# Side-chain choices in a minibinder against an AraC/XylS-type domain

The target is a bacterial HTH AraC/XylS-type domain-containing protein. Its site poses a mixed chemical problem: greasy side chains and a short loop lie near acidic and basic groups, so a binder must cover nonpolar surface without stranding charges. The starting binder is a helical protein of 65 residues.

Target sequence: MNPVQKALWFVEGHLQNDLSLESIAAACHVSPYHLTRAFAATMGLSLMRYVRARRLSEAAQRLAAGADDILTIALDYQYGSHEAFTRAFRERFERTPEQVRAQGYLAELSLKD

Starting binder: SKEEVIREAFEVARRYAKKGGSIFELMEEIKKVVKNYPGITPEDKPYIYYIGIDEYYITLQREAQ

Modelled complex:
Amino acid sequence: MNPVQKALWFVEGHLQNDLSLESIAAACHVSPYHLTRAFAATMGLSLMRYVRARRLSEAAQRLAAGADDILTIALDYQYGSHEAFTRAFRERFERTPEQVRAQGYLAELSLKD
Amino acid sequence: SKEEVIREAFEVARRYAKKGGSIFELMEEIKKVVKNYPGITPEDKPYIYYIGIDEYYITLQREAQ
Repeated sequence: MNPVQKALWFVEGHLQNDLSLESIAAACHVSPYHLTRAFAATMGLSLMRYVRARRLSEAAQRLAAGADDILTIALDYQYGSHEAFTRAFRERFERTPEQVRAQGYLAELSLKD
Repeated sequence: SKEEVIREAFEVARRYAKKGGSIFELMEEIKKVVKNYPGITPEDKPYIYYIGIDEYYITLQREAQ
């Protein structure tokens, strides 16, 4: 399995753990330099931006399903505070975590101008 | 149009999730969709990729119940 496939599998299984370029590269048995280049070339996205996007998407799905403690979700995905999480979440979804939880649905979110 | 590219990325993501395609295979296909449309800016590419990735995982969850 090539390093990018290994990285995708590792990230998916560790979204709620502390992840860094270095820890992911170590898990894939490649240098951080090689992983950075290989991942961007293959995926068209930087590795750590991919990790951030996956975390926010998983958080959004938990909120839509009715999760009741937003701070717990933020900490699960390695945000240092409710504020930092809310800012990142808003940037991605143009809604607050509270709004998504109240609406109970995110499947139709798309890019907005 | 950007909307047409987004719609195609959405459809590709659903198709790959339903047939058991990997996220790696999905990203190869979405890159082709974006590359074949000359009006997409470099700033738009990551957002189109995120839309496809999100729909892929949402579809996997729906299929698994």

All structures and outcomes here come from computer prediction, not measurement. Each design is made from the best design so far and compared with it.

## Y to F at position 49

How would this change alter the interaction with the target? It is predicted to weaken it. Binder Y49, in helix 3, rests against the target's G44 and L45, but with F the model cannot place the binder reliably. The hydroxyl seems to matter, though the contacts do not show why.

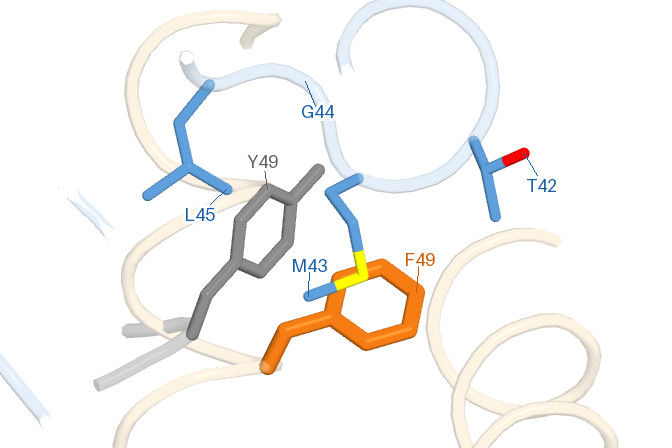
Y to F at binder position 49 near target T42, M43, G44 and L45, with the old side chain gray, the new one orange and target residues blue. The close-ups each come from a single predicted structure, whose polar contacts are dashed; only those that persist from model to model count as bonds in the text.

## K to Q at position 2

Does this variant enhance binding? No, predicted binding is essentially unaltered, and K stays. Neither side chain holds a lasting target contact from this spot in helix 1.

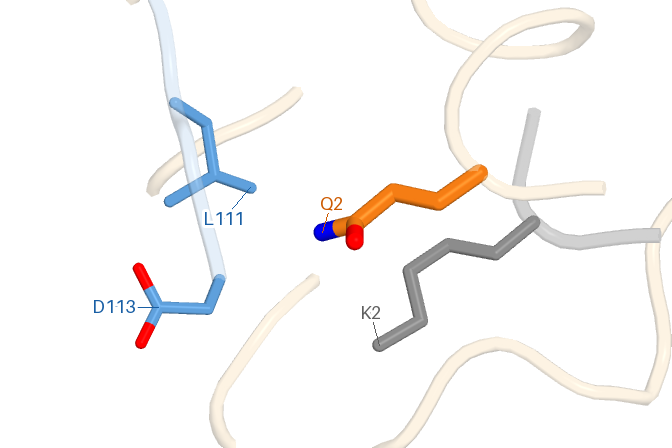
K to Q at binder position 2, with target L111 and D113.

## Q to K at position 61

Is this change expected to be affinity-enhancing or affinity-reducing? It is expected to be strongly enhancing, and it is carried forward. The binder's Q61, in helix 3, only grazes the target's Q61. Lysine hydrogen-bonds to that residue and forms a salt bridge with target E58, so its reach and positive charge probably account for the gain.

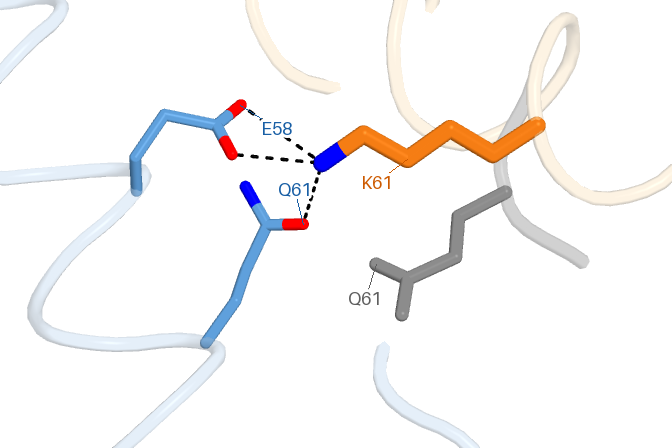
Q to K at binder position 61, with target E58 and Q61.

## E to P at position 55

True or false: this change makes a weaker binder. True, predicted binding becomes far weaker. Binder E55 has no persistent target contact, yet proline leaves the complex without a dependable arrangement. Lacking a backbone NH, proline probably disrupts helix 3, which carries much of the interface.

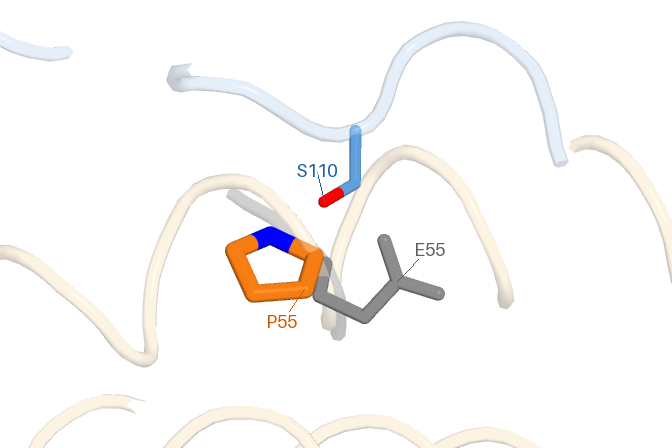
E to P at binder position 55, with target S110.

## M to A at position 27

What would this change do to the interaction? It would weaken it greatly, according to the model. Both side chains touch target M43 from helix 2, but alanine presumably covers much less of it. New contacts elsewhere, including binder F10 with target E108 and binder D44 with target L111, do not compensate.

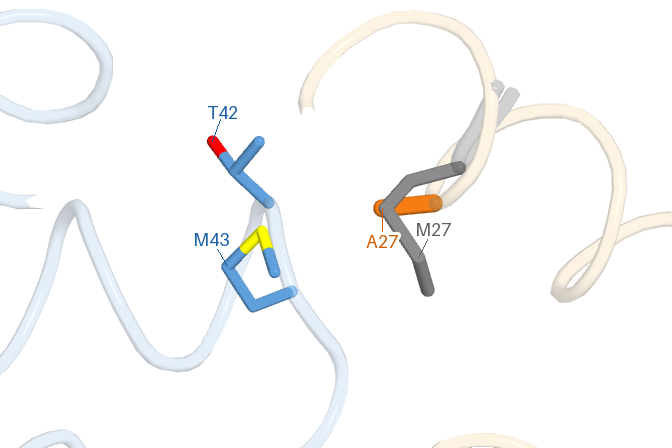
M to A at binder position 27, with target T42 and M43.

## Y to R at position 57

Does this variant bind better? No, predicted binding falls sharply. Binder Y57, in helix 3, lies against target E12 and R54, whereas arginine yields no trustworthy placement. It could in principle pair with E12, but losing the ring and bringing a positive charge near R54 may cost more.

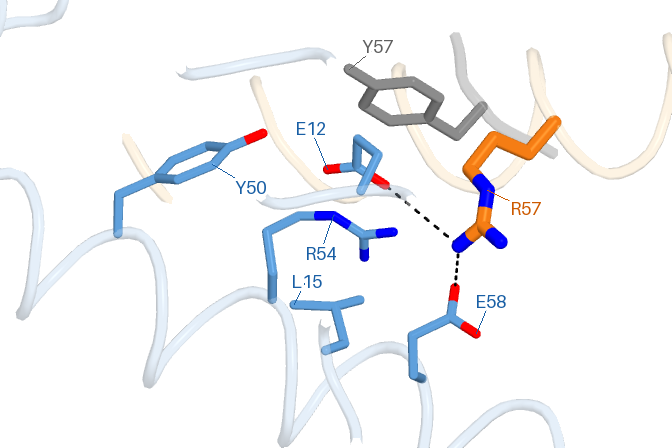
Y to R at binder position 57, with target E12, L15, Y50, R54 and E58.

## K to H at position 31

Should this change raise or lower affinity? It is expected to lower it greatly. From helix 2, binder K31 hydrogen-bonds to the backbone of target T42 and leans on M43. With histidine, the binder's position becomes uncertain, perhaps because the shorter side chain cannot reach that backbone.

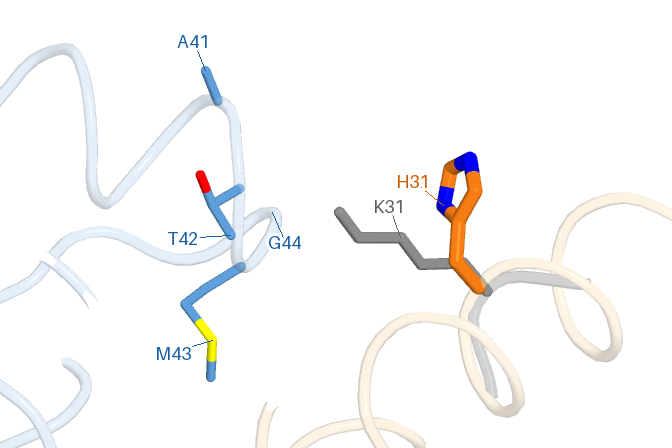
K to H at binder position 31, with the variant laid onto the earlier design's pose beside target A41, T42, M43 and G44.

## F to S at position 24

True or false: this change weakens the binder. True, and the predicted loss is large. Binder F24, in helix 2, covers target Q5 and T42. Serine hydrogen-bonds to Q5, but the binder shifts. Despite some new contacts, its K31 loses the bond to target T42 and its Y49 leaves target G44 and L45. Nonpolar bulk here seems to hold the binder in place.

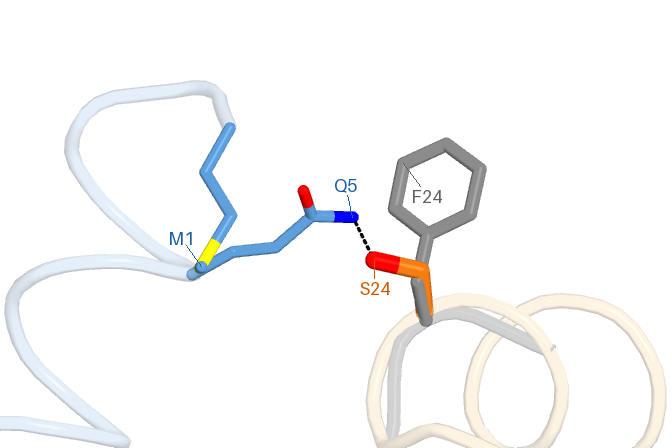
F to S at binder position 24, with the old binder laid onto the new pose beside target M1 and Q5.

## Y to D at position 47

How would this change affect the interaction? It is predicted to strengthen it, and D47 joins K61 in the best design so far. Binder Y47, in helix 3, only brushes target R92, and aspartate makes no stable target contact. Elsewhere, the binder's Y50 gains contact with the target's Y50. A negative charge near R92 may help, but no salt bridge appears and the cause remains uncertain.

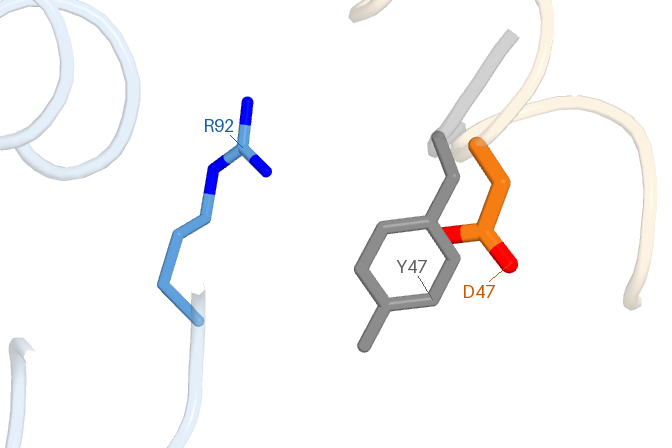
Y to D at binder position 47, with target R92.

## V to L at position 34

Does this variant enhance binding? No, it greatly reduces predicted binding. Neither side chain engages the target from helix 2, yet binder Y49 loses target G44 and the two Y50 residues part. The larger leucine may disturb packing within the binder.

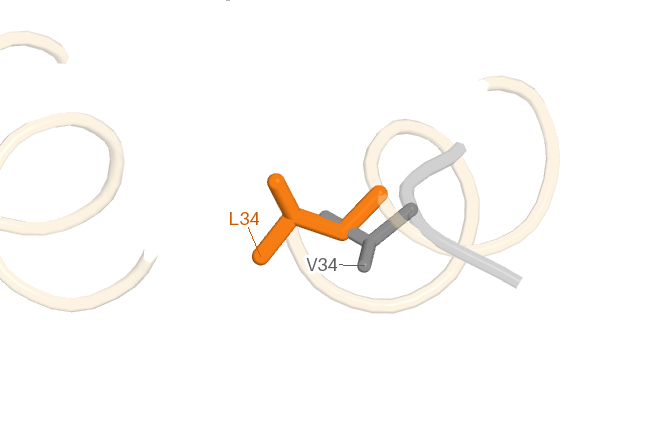
V to L at binder position 34, with no target residue close enough to draw.

## F to I at position 24

Is this change expected to enhance or reduce affinity? It is expected to enhance it, and I24 is carried forward. Both side chains meet target V4, Q5, L8 and T42, so the contacts alone do not explain the gain. Isoleucine keeps the nonpolar character that serine lacks, and its branched shape may fit better than a ring.

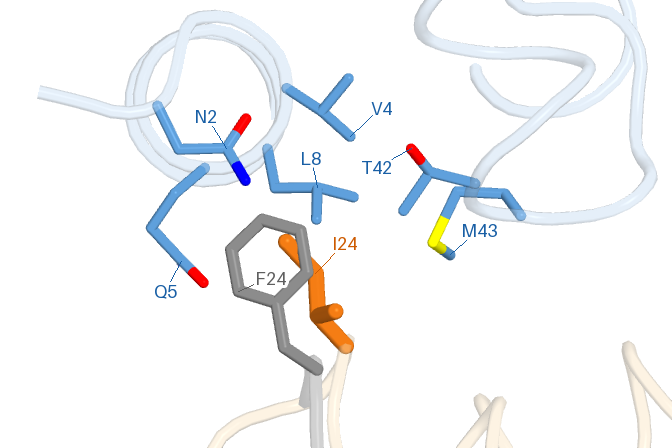
F to I at binder position 24, with target N2, V4, Q5, L8, T42 and M43.

## Y to F at position 57

True or false: this change makes a weaker binder. False; predicted binding barely shifts, and Y stays. Phenylalanine keeps the contacts with target E12 and R54, while binder I23 gains one with target M43. The hydroxyl appears dispensable here, unlike at binder position 49.

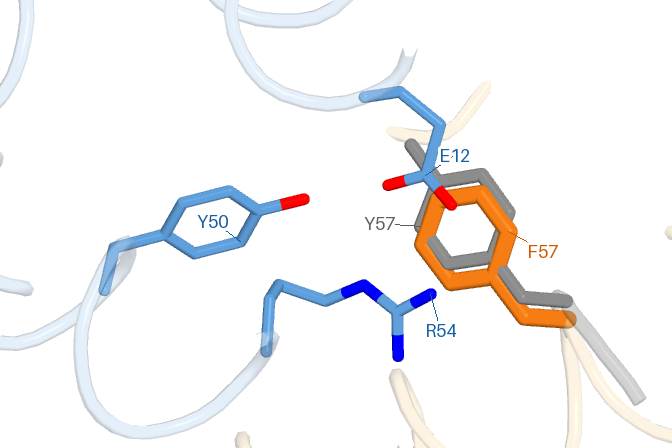
Y to F at binder position 57, with target E12, Y50 and R54.

## D to P at position 54

What would this change do to the interaction? It is predicted to weaken it severely. Binder D54 forms salt bridges with target R54 and R92, hydrogen-bonds to S57 and touches L109. Proline gives no credible binding arrangement. It removes the charge and probably distorts helix 3, and this design cannot separate the two effects.

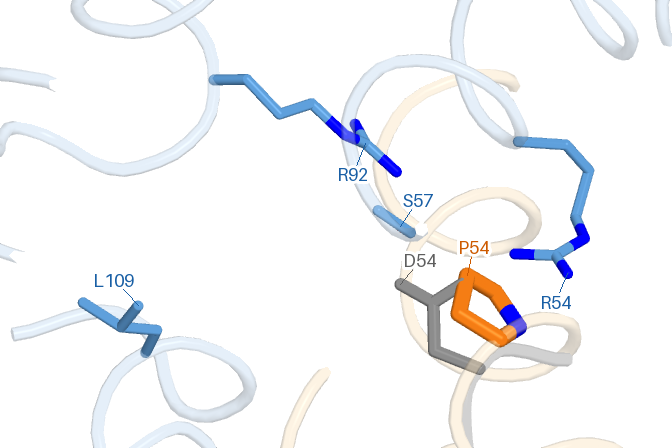
D to P at binder position 54, with target R54, S57, R92 and L109.

## P to V at position 46

Does this variant improve binding? No, predicted binding is about the same, and P stays. Early in helix 3, proline skims target L45 and valine makes fuller contact, which evidently adds little.

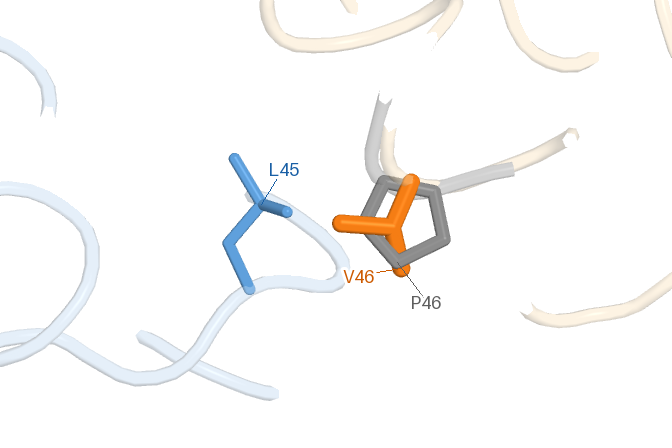
P to V at binder position 46, with target L45.

## Y to N at position 57

Should this change raise or lower affinity? A large drop is expected. The contacts with target E12 and R54 give way to a hydrogen bond with the backbone of target T42, as the binder adopts a different orientation. Together with the R and F variants, this suggests that an aromatic ring is what counts here.

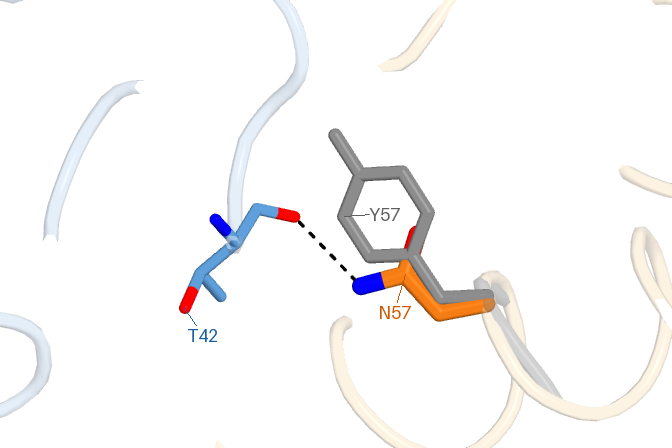
Y to N at binder position 57, with the old binder laid onto the new pose beside target T42.

## R to K at position 62

True or false: this change weakens the binder. False; predicted binding hardly moves, and R stays. Late in helix 3, both side chains are positive and make only glancing contact with target S110.

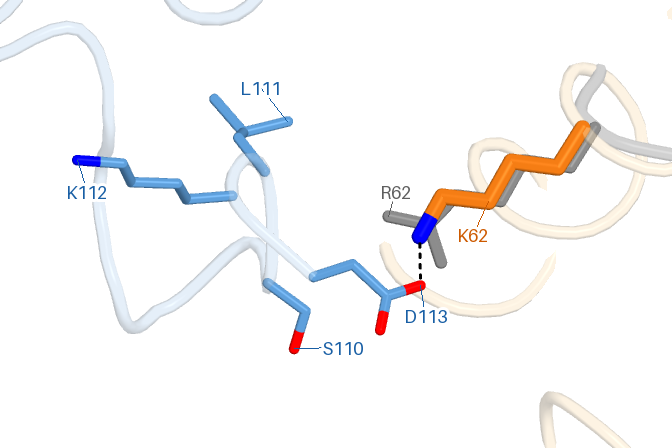
R to K at binder position 62, with target S110, L111, K112 and D113.

## K to W at position 31

How would this change alter the interaction? It is predicted to weaken it, so K stays. Tryptophan lies against target T42 and M43 but gives up lysine's hydrogen bond to the T42 backbone. As with histidine, a ring seems a poor substitute for a long, flexible hydrogen-bond donor.

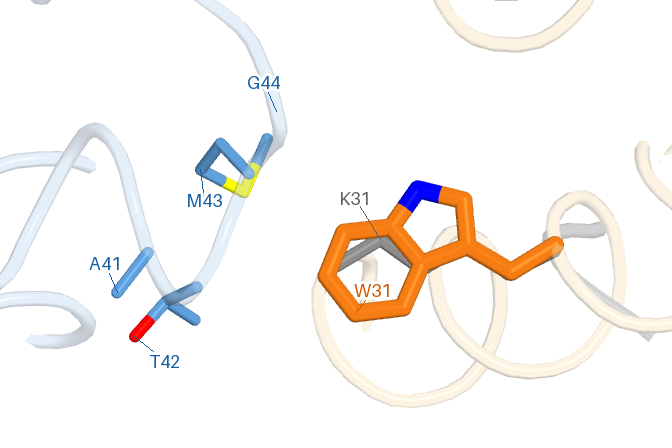
K to W at binder position 31, with target A41, T42, M43 and G44.

## The resulting binder

The best design overall carries Q to K at position 61, Y to D at position 47 and F to I at position 24. It is predicted to bind far better than the starting binder, and its interface is modelled with confidence.

Final binder: SKEEVIREAFEVARRYAKKGGSIIELMEEIKKVVKNYPGITPEDKPDIYYIGIDEYYITLKREAQ

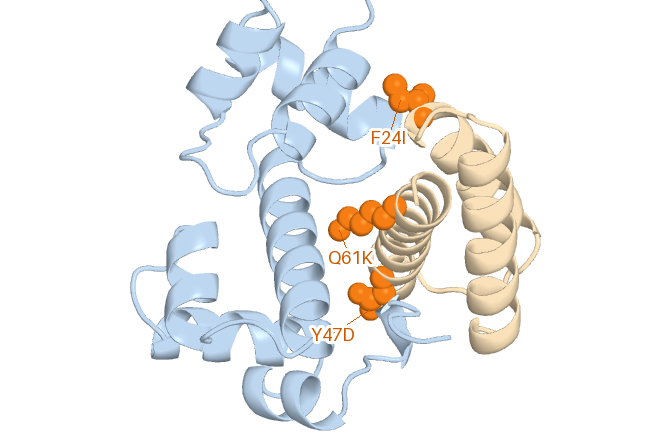
The whole final complex, with the target pale blue, the binder pale orange and the side chains that differ from the start as orange spheres.

## What this target wants from a binder

On binder helix 2, the predictions favor nonpolar bulk: isoleucine at position 24 against target V4, Q5, L8 and T42, and methionine at 27 against target M43. They also favor lysine at 31, bonding to the target's T42 backbone.

On helix 3, they favor tyrosine at 49 over target G44 and L45, an aromatic ring at 57 against target E12 and R54, and lysine at 61 paired with target E58. Aspartate at 54 complements target R54 and R92, though only proline is tried in its place. Aspartate is also preferred to tyrosine at 47, for less clear reasons. Binder I23, Y50, I53 and I58 add nonpolar contact but are untested.

Binder positions 2, 46 and 62 tolerate the changes tried. The predictions disfavor proline in the middle of helix 3, small side chains at 24 or 27, rings at 31, phenylalanine at 49, arginine or asparagine at 57, and extra bulk at 34, even though that position does not touch the target.